# A helical minibinder against general stress protein CsbD

The binder covered a largely hydrophobic patch of strands, and an acidic loop beside it, on general stress protein CsbD from Cytophagales. It was a 91-residue minibinder that met this surface with its second and third helices.

Target sequence, possibly one domain of the protein: MIEVFATNIDSWSKARKVLNQIREAYPDYLANFDLEDCDKILRIETQGIKIDTKSIIRLLNEMNNEALLL

Starting binder: VKLKSPLEKLLEYLEDIENGKYKSKDEARAKLKEFANNNNLDAEEFPFYLRILKLFYKLPTYNDDGTPAEGFLKEARKVYEDILRAWRRRQ

The predicted pose of the binder on its target:
């Protein structure tokens, strides 16, 4: 399963912190950022497991970042 | 039976939009996501999926009468041409 978010993450330092939090909370999620994309894309993949998109948005919001599910 | 590549499936998906196969933005977008979940998109293919996905966010898909919006179709044709070139290179 794959889900894609537009974000406001503007540095690899912030991106790495977010990726670490996702890995700790959701060890089955494979997450990566494309910061070269103007929408600062967060991509999450799983092996058939449903992605809890609302929790991902909440996680970014708690870290003072925005996320929009595409 | 010949298996269609993800690029060929994307071409057909865009043709289906132009021909009015889907009756709402939500239906058309759900079909695109279903395609992405059922196919293993490689590094060349995923950017095309993402470009189409962003069009739904940035542009109205349909006119009030249910026909595909011309602004959406104009941008979708640009993606179609790029996908077509990539697909032909793989033949």
């Amino acid at each position: 399963m794959i889900e894609v978010f537009a974000t406001n993450i503007d540095s690899w330092s912030k991106a790495r912190k977010v990726l670490n939090q996702i890995r700790e909370a959701y060890p089955d999620y494979l997450a990566n950022f494309d910061l070269e994309d103007c929408d600062k894309i967060l991509r999450i993949e799983t092996q058939g497991i449903k992605i809890d998109t609302k929790s991902i948005i909440r996680l970014l919001n708690e870290m003072n970042n925005e996320a929009l599910l595409l | 039976v010949k298996l269609k590549s993800p690029l060929e499936k994307l071409l057909e998906y865009l043709e289906d939009i132009e021909n009015g196969k889907y009756k709402s933005k939500d239906e058309a977008r759900a079909k695109l996501k279903e395609f992405a979940n059922n196919n293993n998109l490689d590094a060349e293919e995923f950017p095309f999926y993402l470009r189409i996905l962003k069009l739904f966010y940035k542009l109205p898909t349909y006119n009030d009468d249910g026909t595909p919006a011309e602004g959406f179709l104009k941008e979708a044709r640009k993606v179609y041409e790029d996908i077509l070139r990539a697909w032909r290179r793989r033949q």

Structures and outcomes alike were computed predictions, and nothing was measured in the lab. Each design was made from, and compared with, the parent sequence, meaning the best one found up to that point.

## 1. R29V/F46G

The binder's R29, in helix 2, only grazed target L70, while F46, in helix 3, lay against target V4 and R43. With R29V/F46G, the binder was predicted to bind much less tightly. It had no reliable placement on the target. Glycine probably left a gap where the ring had been, and may have loosened the helix.

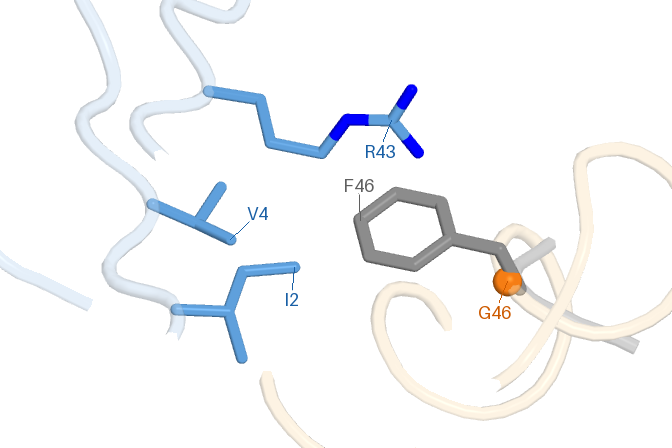
F46G laid onto the parent pose, with the old side chain in gray, the new residue in orange and target I2, V4 and R43 in blue. The close-ups each come from a single predicted structure, whose polar contacts are dashed; some don't hold up in repeat predictions, and the text doesn't count them.

## 2. L53F/K54N

In binder helix 3, L53 touched target L70, and K54 formed salt bridges with target D37 and D39 while resting on D39 and I41. The variant's computed affinity was far lower than the parent sequence's. Its pose was uncertain. Short, neutral asparagine could not replace the salt bridges, and phenylalanine may have crowded the strands.

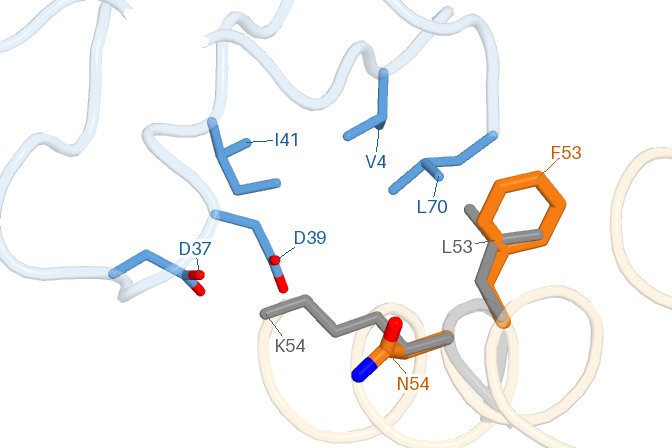
L53F/K54N laid onto the parent pose, with target V4, D37, D39, I41 and L70.

## 3. K33N/N37M

In binder helix 2, K33 paired with target E3 and hydrogen-bonded to the backbone of target L70. Binder N37 touched target M1 and hydrogen-bonded to the backbone of I2. After K33N/N37M, the binder showed a predicted loss in affinity. No clear pose emerged, perhaps because asparagine lacked lysine's charge and methionine lacked asparagine's amide.

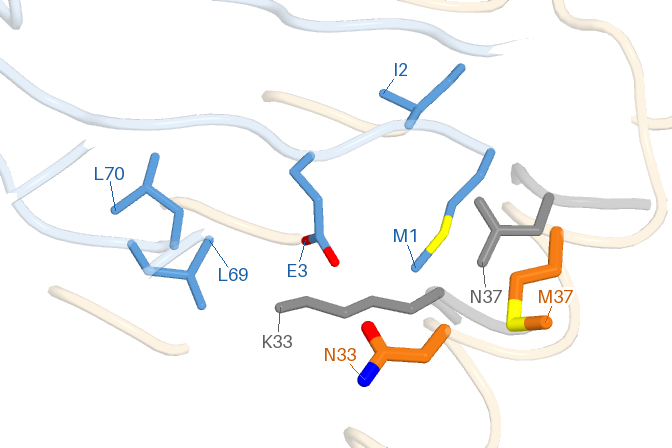
K33N/N37M beside target M1, I2, E3 and L70.

## 4. I17V/R29F/R85E

Of these binder residues, only R29 reached the target, brushing L70. For the binder carrying all three changes, modelled association was disfavored relative to the parent sequence. F29 made the same faint contact, while binder Y57 lost its packing against target L68. That loss may have mattered, but could not be traced to one change.

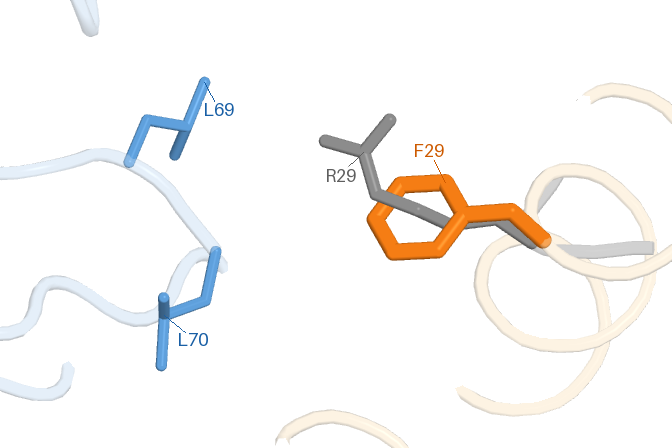
R29F near target L69 and L70.

## 5. F35I/K58R

Binder F35, in helix 2, had no lasting target contact, and K58, in helix 3, formed a salt bridge with target D39. The model suggested that F35I/K58R left affinity higher than before, and this became the parent sequence. R58 kept the bridge and I35 stayed off the target. Arginine's broad charged group may have suited the carboxylate better, though F35I could also have contributed.

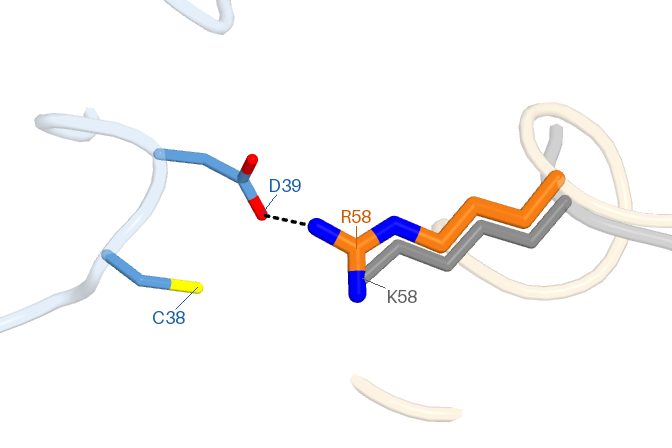
K58R beside target C38 and D39.

## 6. L50Y/I52V/T67S

In binder helix 3, L50 sat against target I41; neither I52 nor the loop residue T67 engaged the target. With these changes, the binder was expected to bind far less tightly. It could not be placed with confidence. A bulky, more polar tyrosine plausibly fitted poorly in leucine's place.

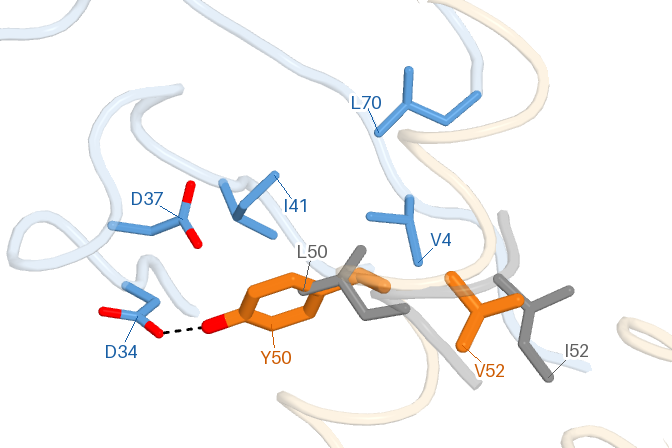
L50Y/I52V with target V4, D34, D37, I41 and L70.

## 7. L50Y/K54V

Binder L50 and K54 both touched target I41, and K54 also bridged to target D37 and D39. This variant's predicted affinity was much lower than the parent sequence's. Its position was unresolved. A second loss involving L50Y cast suspicion on the tyrosine, but removing the charge facing the acidic loop could have sufficed.

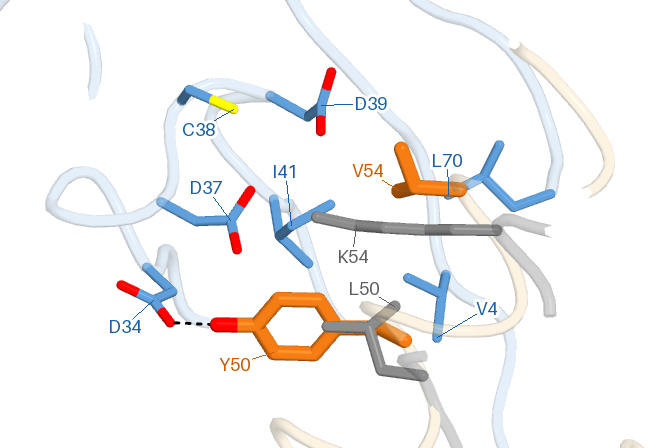
L50Y/K54V with target V4, D37, D39 and I41.

## 8. I17V/A69K/G71I

Binder I17 in helix 1, A69 in a loop and G71 in helix 4 all lay outside the interface. After these changes, the binder showed a computed gain in affinity, and all three were kept. None of the new residues engaged the target, but binder Y57 gained a contact with target A6. Replacing glycine may have steadied helix 4. I17V had also appeared in design 4, so its own effect remained unclear.

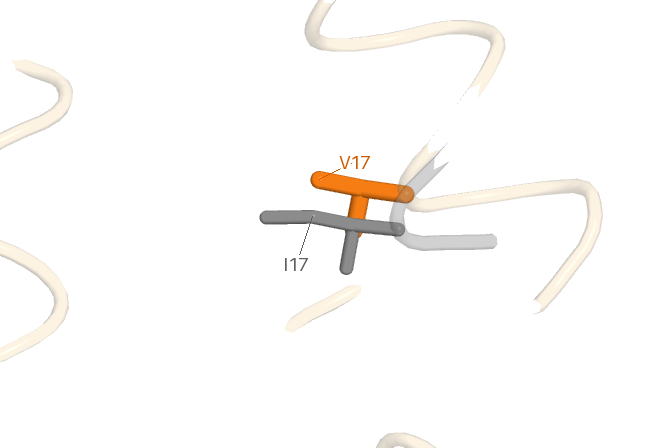
I17V, with no target residue close enough to draw.

## 9. K31A/I52L/W87K

K31, I52 and W87, in binder helices 2, 3 and 4, made no persistent contact with the target. For the binder carrying these changes, predicted association was favored over the parent sequence, which it replaced. The new residues also stayed off the target, so contacts did not explain the gain.

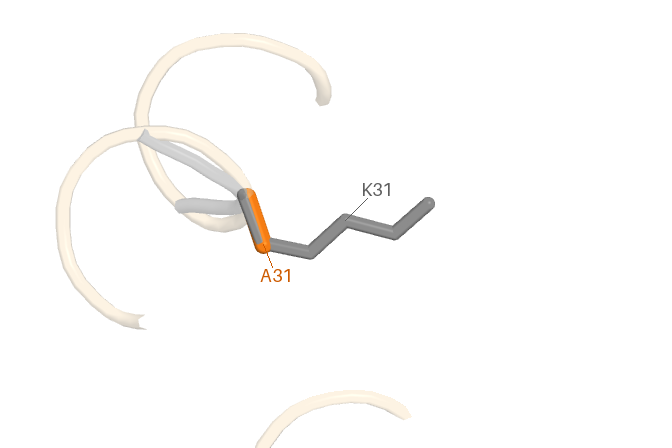
K31A, with no target residue near enough to show.

## 10. E12D/Y13F/P60L

Binder E12 and Y13, in helix 1, and P60, in a loop, were not part of the interface. The model suggested that these changes left affinity far lower than before. No dependable pose was found. Since no direct contact had been replaced, a disturbance of the binder's own fold was one possible cause.

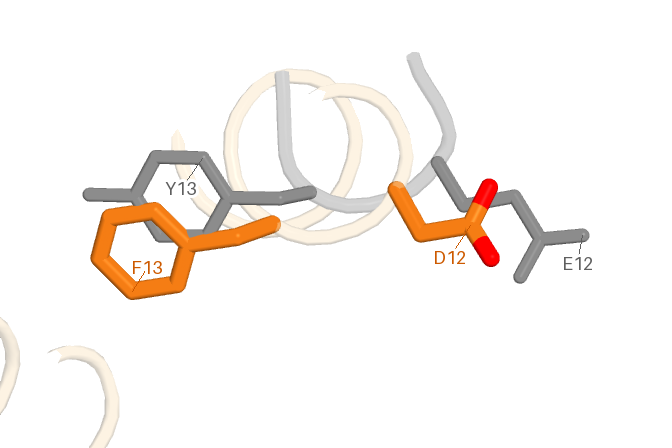
E12D/Y13F laid onto the parent pose, with no target residue in range.

## 11. K33M/A36Y

Binder K33 held target E3 and the L70 backbone, while A36, a turn along helix 2, skimmed target I2. With K33M/A36Y, the binder was predicted to bind much less tightly. Its placement was uncertain. Methionine offered similar length without lysine's polar bonds, and tyrosine may have been too large for alanine's space.

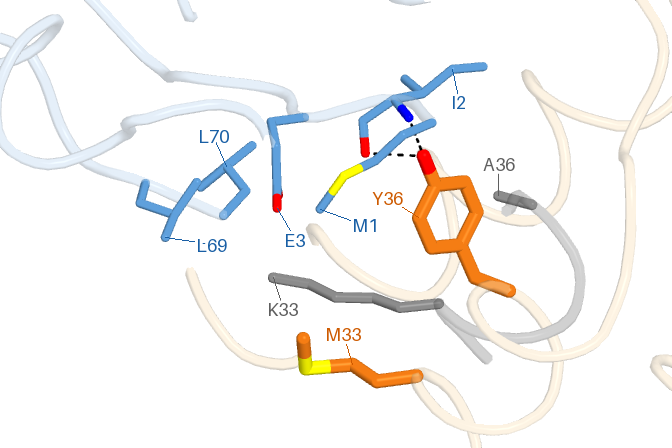
K33M/A36Y beside target M1, I2, E3 and L70.

## 12. F46E/Y57F/R58N

Along binder helix 3, F46 touched target I2, V4 and R43, Y57 touched target A6, L68 and L70, and R58 paired with target D39. The variant's modelled affinity was far below the parent sequence's. It had no well-defined pose. Putting a charge on the hydrophobic patch and removing a salt bridge seemed likelier causes than losing tyrosine's hydroxyl.

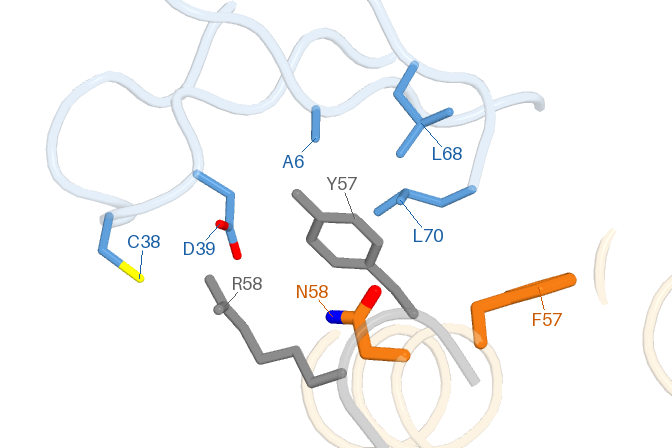
Y57F/R58N laid onto the parent pose, with target A6, D39, L68 and L70.

## 13. K33W/A36W/K54M

Binder K33 bridged to target E3, K54 bridged to target D37 and D39, and A36 lightly touched target I2. After these changes, the binder showed a predicted loss in affinity. It also took a different pose: W33 met target L30, M54 met target N32, F33 and D34, and W36 met target L19, N20 and R23, with a backbone hydrogen bond to R23. The shift suggested that the lysines had helped specify the original site.

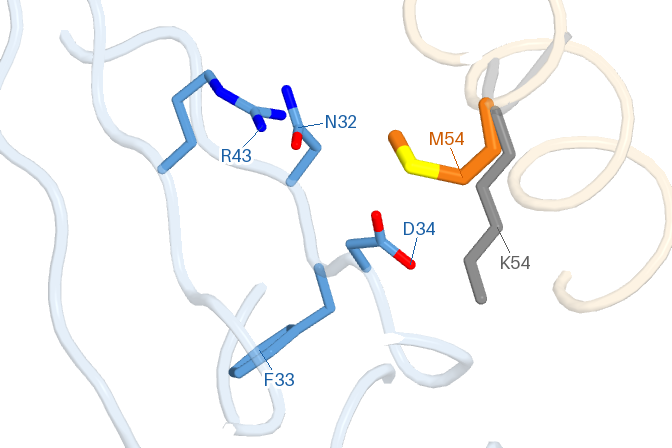
K54M with the parent binder laid onto the variant's pose, beside target N32, F33, D34 and R43.

## 14. Y49S/L53V/R58L

In binder helix 3, Y49 grazed target V4, L53 rested on target V4 and L70, and R58 paired with target D39. For the binder carrying these changes, computed association was strongly disfavored. No trustworthy pose emerged. Smaller side chains at 49 and 53 probably thinned the packing, while leucine could not pair with aspartate.

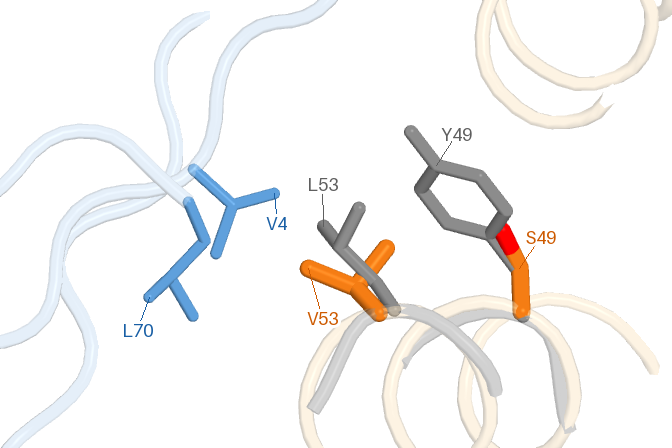
Y49S/L53V laid onto the parent pose, with target V4 and L70.

## 15. K33F/Y57L

Binder K33 bonded to target E3 and the L70 backbone, and Y57 covered target A6, L68 and L70. The model suggested that K33F/Y57L left affinity much lower than before. Binder F33 made neither bond and scarcely reached target L70, while L57 retained target L68 and L70 but lost A6. The result fitted a need for lysine at 33, as every design replacing it had fared worse.

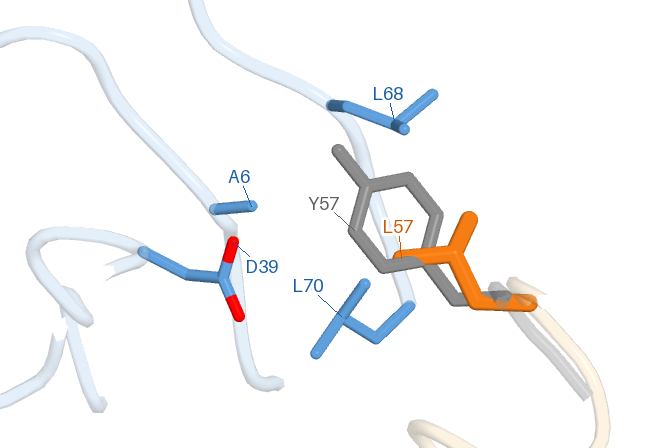
Y57L with target A6, D39, L68 and L70.

## 16. P47S/Y57M

In binder helix 3, P47 had no stable target contact, while Y57 lay over target A6, L68 and L70. With P47S/Y57M, the binder was predicted to bind more tightly, and both changes were kept. S47 stayed off the target, and M57 touched target L68 and L70, as L57 had. Contact with target A6 thus seemed dispensable, pointing to K33F in design 15. Flexible methionine may have fitted well, or removing proline may have eased the helix.

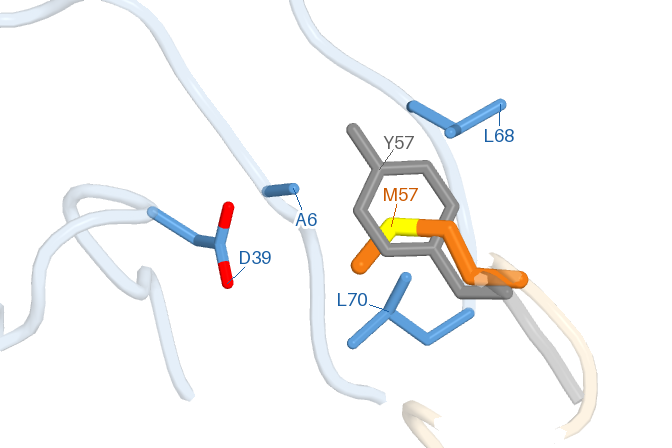
Y57M with target A6, D39, L68 and L70.

## 17. A36I/F46L

Binder A36 only just reached target I2, and F46 lay against target V4 and R43. The variant's predicted affinity was far lower than the parent sequence's. I36 packed against target I2, but L46 lost both of the ring's partners and merely brushed target I2 and E45. Hydrophobicity alone was seemingly not enough at 46, although I36 may also have interfered.

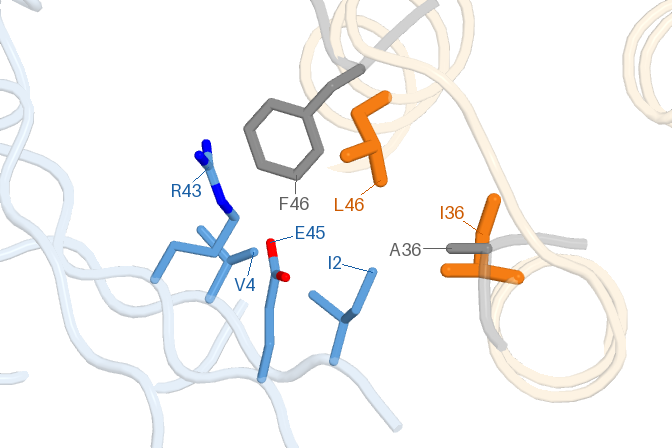
A36I/F46L with target I2, V4, R43 and E45.

## 18. N37L/L53M/K54R

Binder N37 engaged target M1 and the I2 backbone, L53 touched target V4 and L70, and K54 held target D37, D39 and I41. After these changes, the binder showed a large computed loss in affinity. Its pose was undetermined. Leucine could not make asparagine's side-chain hydrogen bond, and the other two changes, though conservative, may have altered the fit.

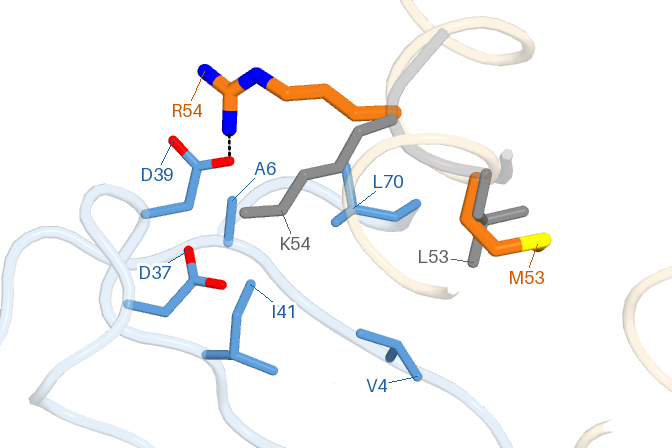
L53M/K54R with target V4, D37, D39, I41 and L70.

## What the predictions favored

Design 16 was the best overall, with predicted binding far better than at the start. It carried I17V/K31A/F35I/P47S/I52L/Y57M/K58R/A69K/G71I/W87K.

Final binder: VKLKSPLEKLLEYLEDVENGKYKSKDEARAALKEIANNNNLDAEEFSFYLRLLKLFMRLPTYNDDGTPKEIFLKEARKVYEDILRAKRRRQ

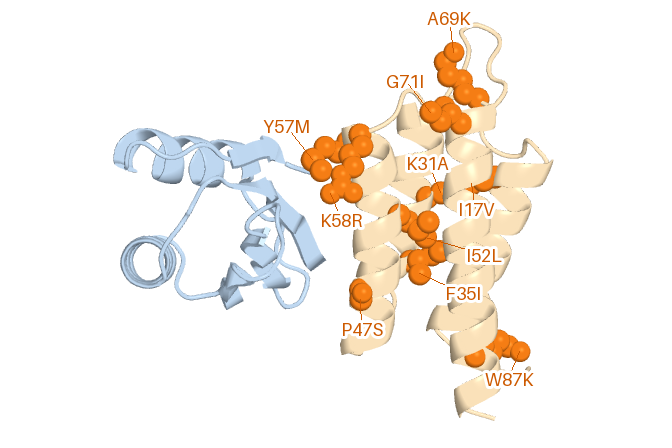
The final complex, with the target in pale blue, the binder in pale orange and side chains that differ from the start as orange spheres.

The predictions favored a hydrophobic stripe on binder helix 3: an aromatic F46 on target V4 and R43, L50 on target I41, L53 on target V4 and L70, and a nonpolar M57 on target L68 and L70. Positive charges flanked it, with binder K54 facing target D37 and D39, and R58 facing D39. On helix 2, they favored K33 for target E3 and the L70 backbone, and N37 for target M1 and the I2 backbone.

Changes always came in groups, so each preference was an inference. Predicted gains came with changes outside the interface, or ones that kept position 57 hydrophobic and 58 positive, although distant changes were not always harmless. The predictions argued against neutralizing binder positions 33, 54 or 58, making 37 nonpolar, removing the ring at 46, enlarging 36, or reshaping the leucines at 50 and 53.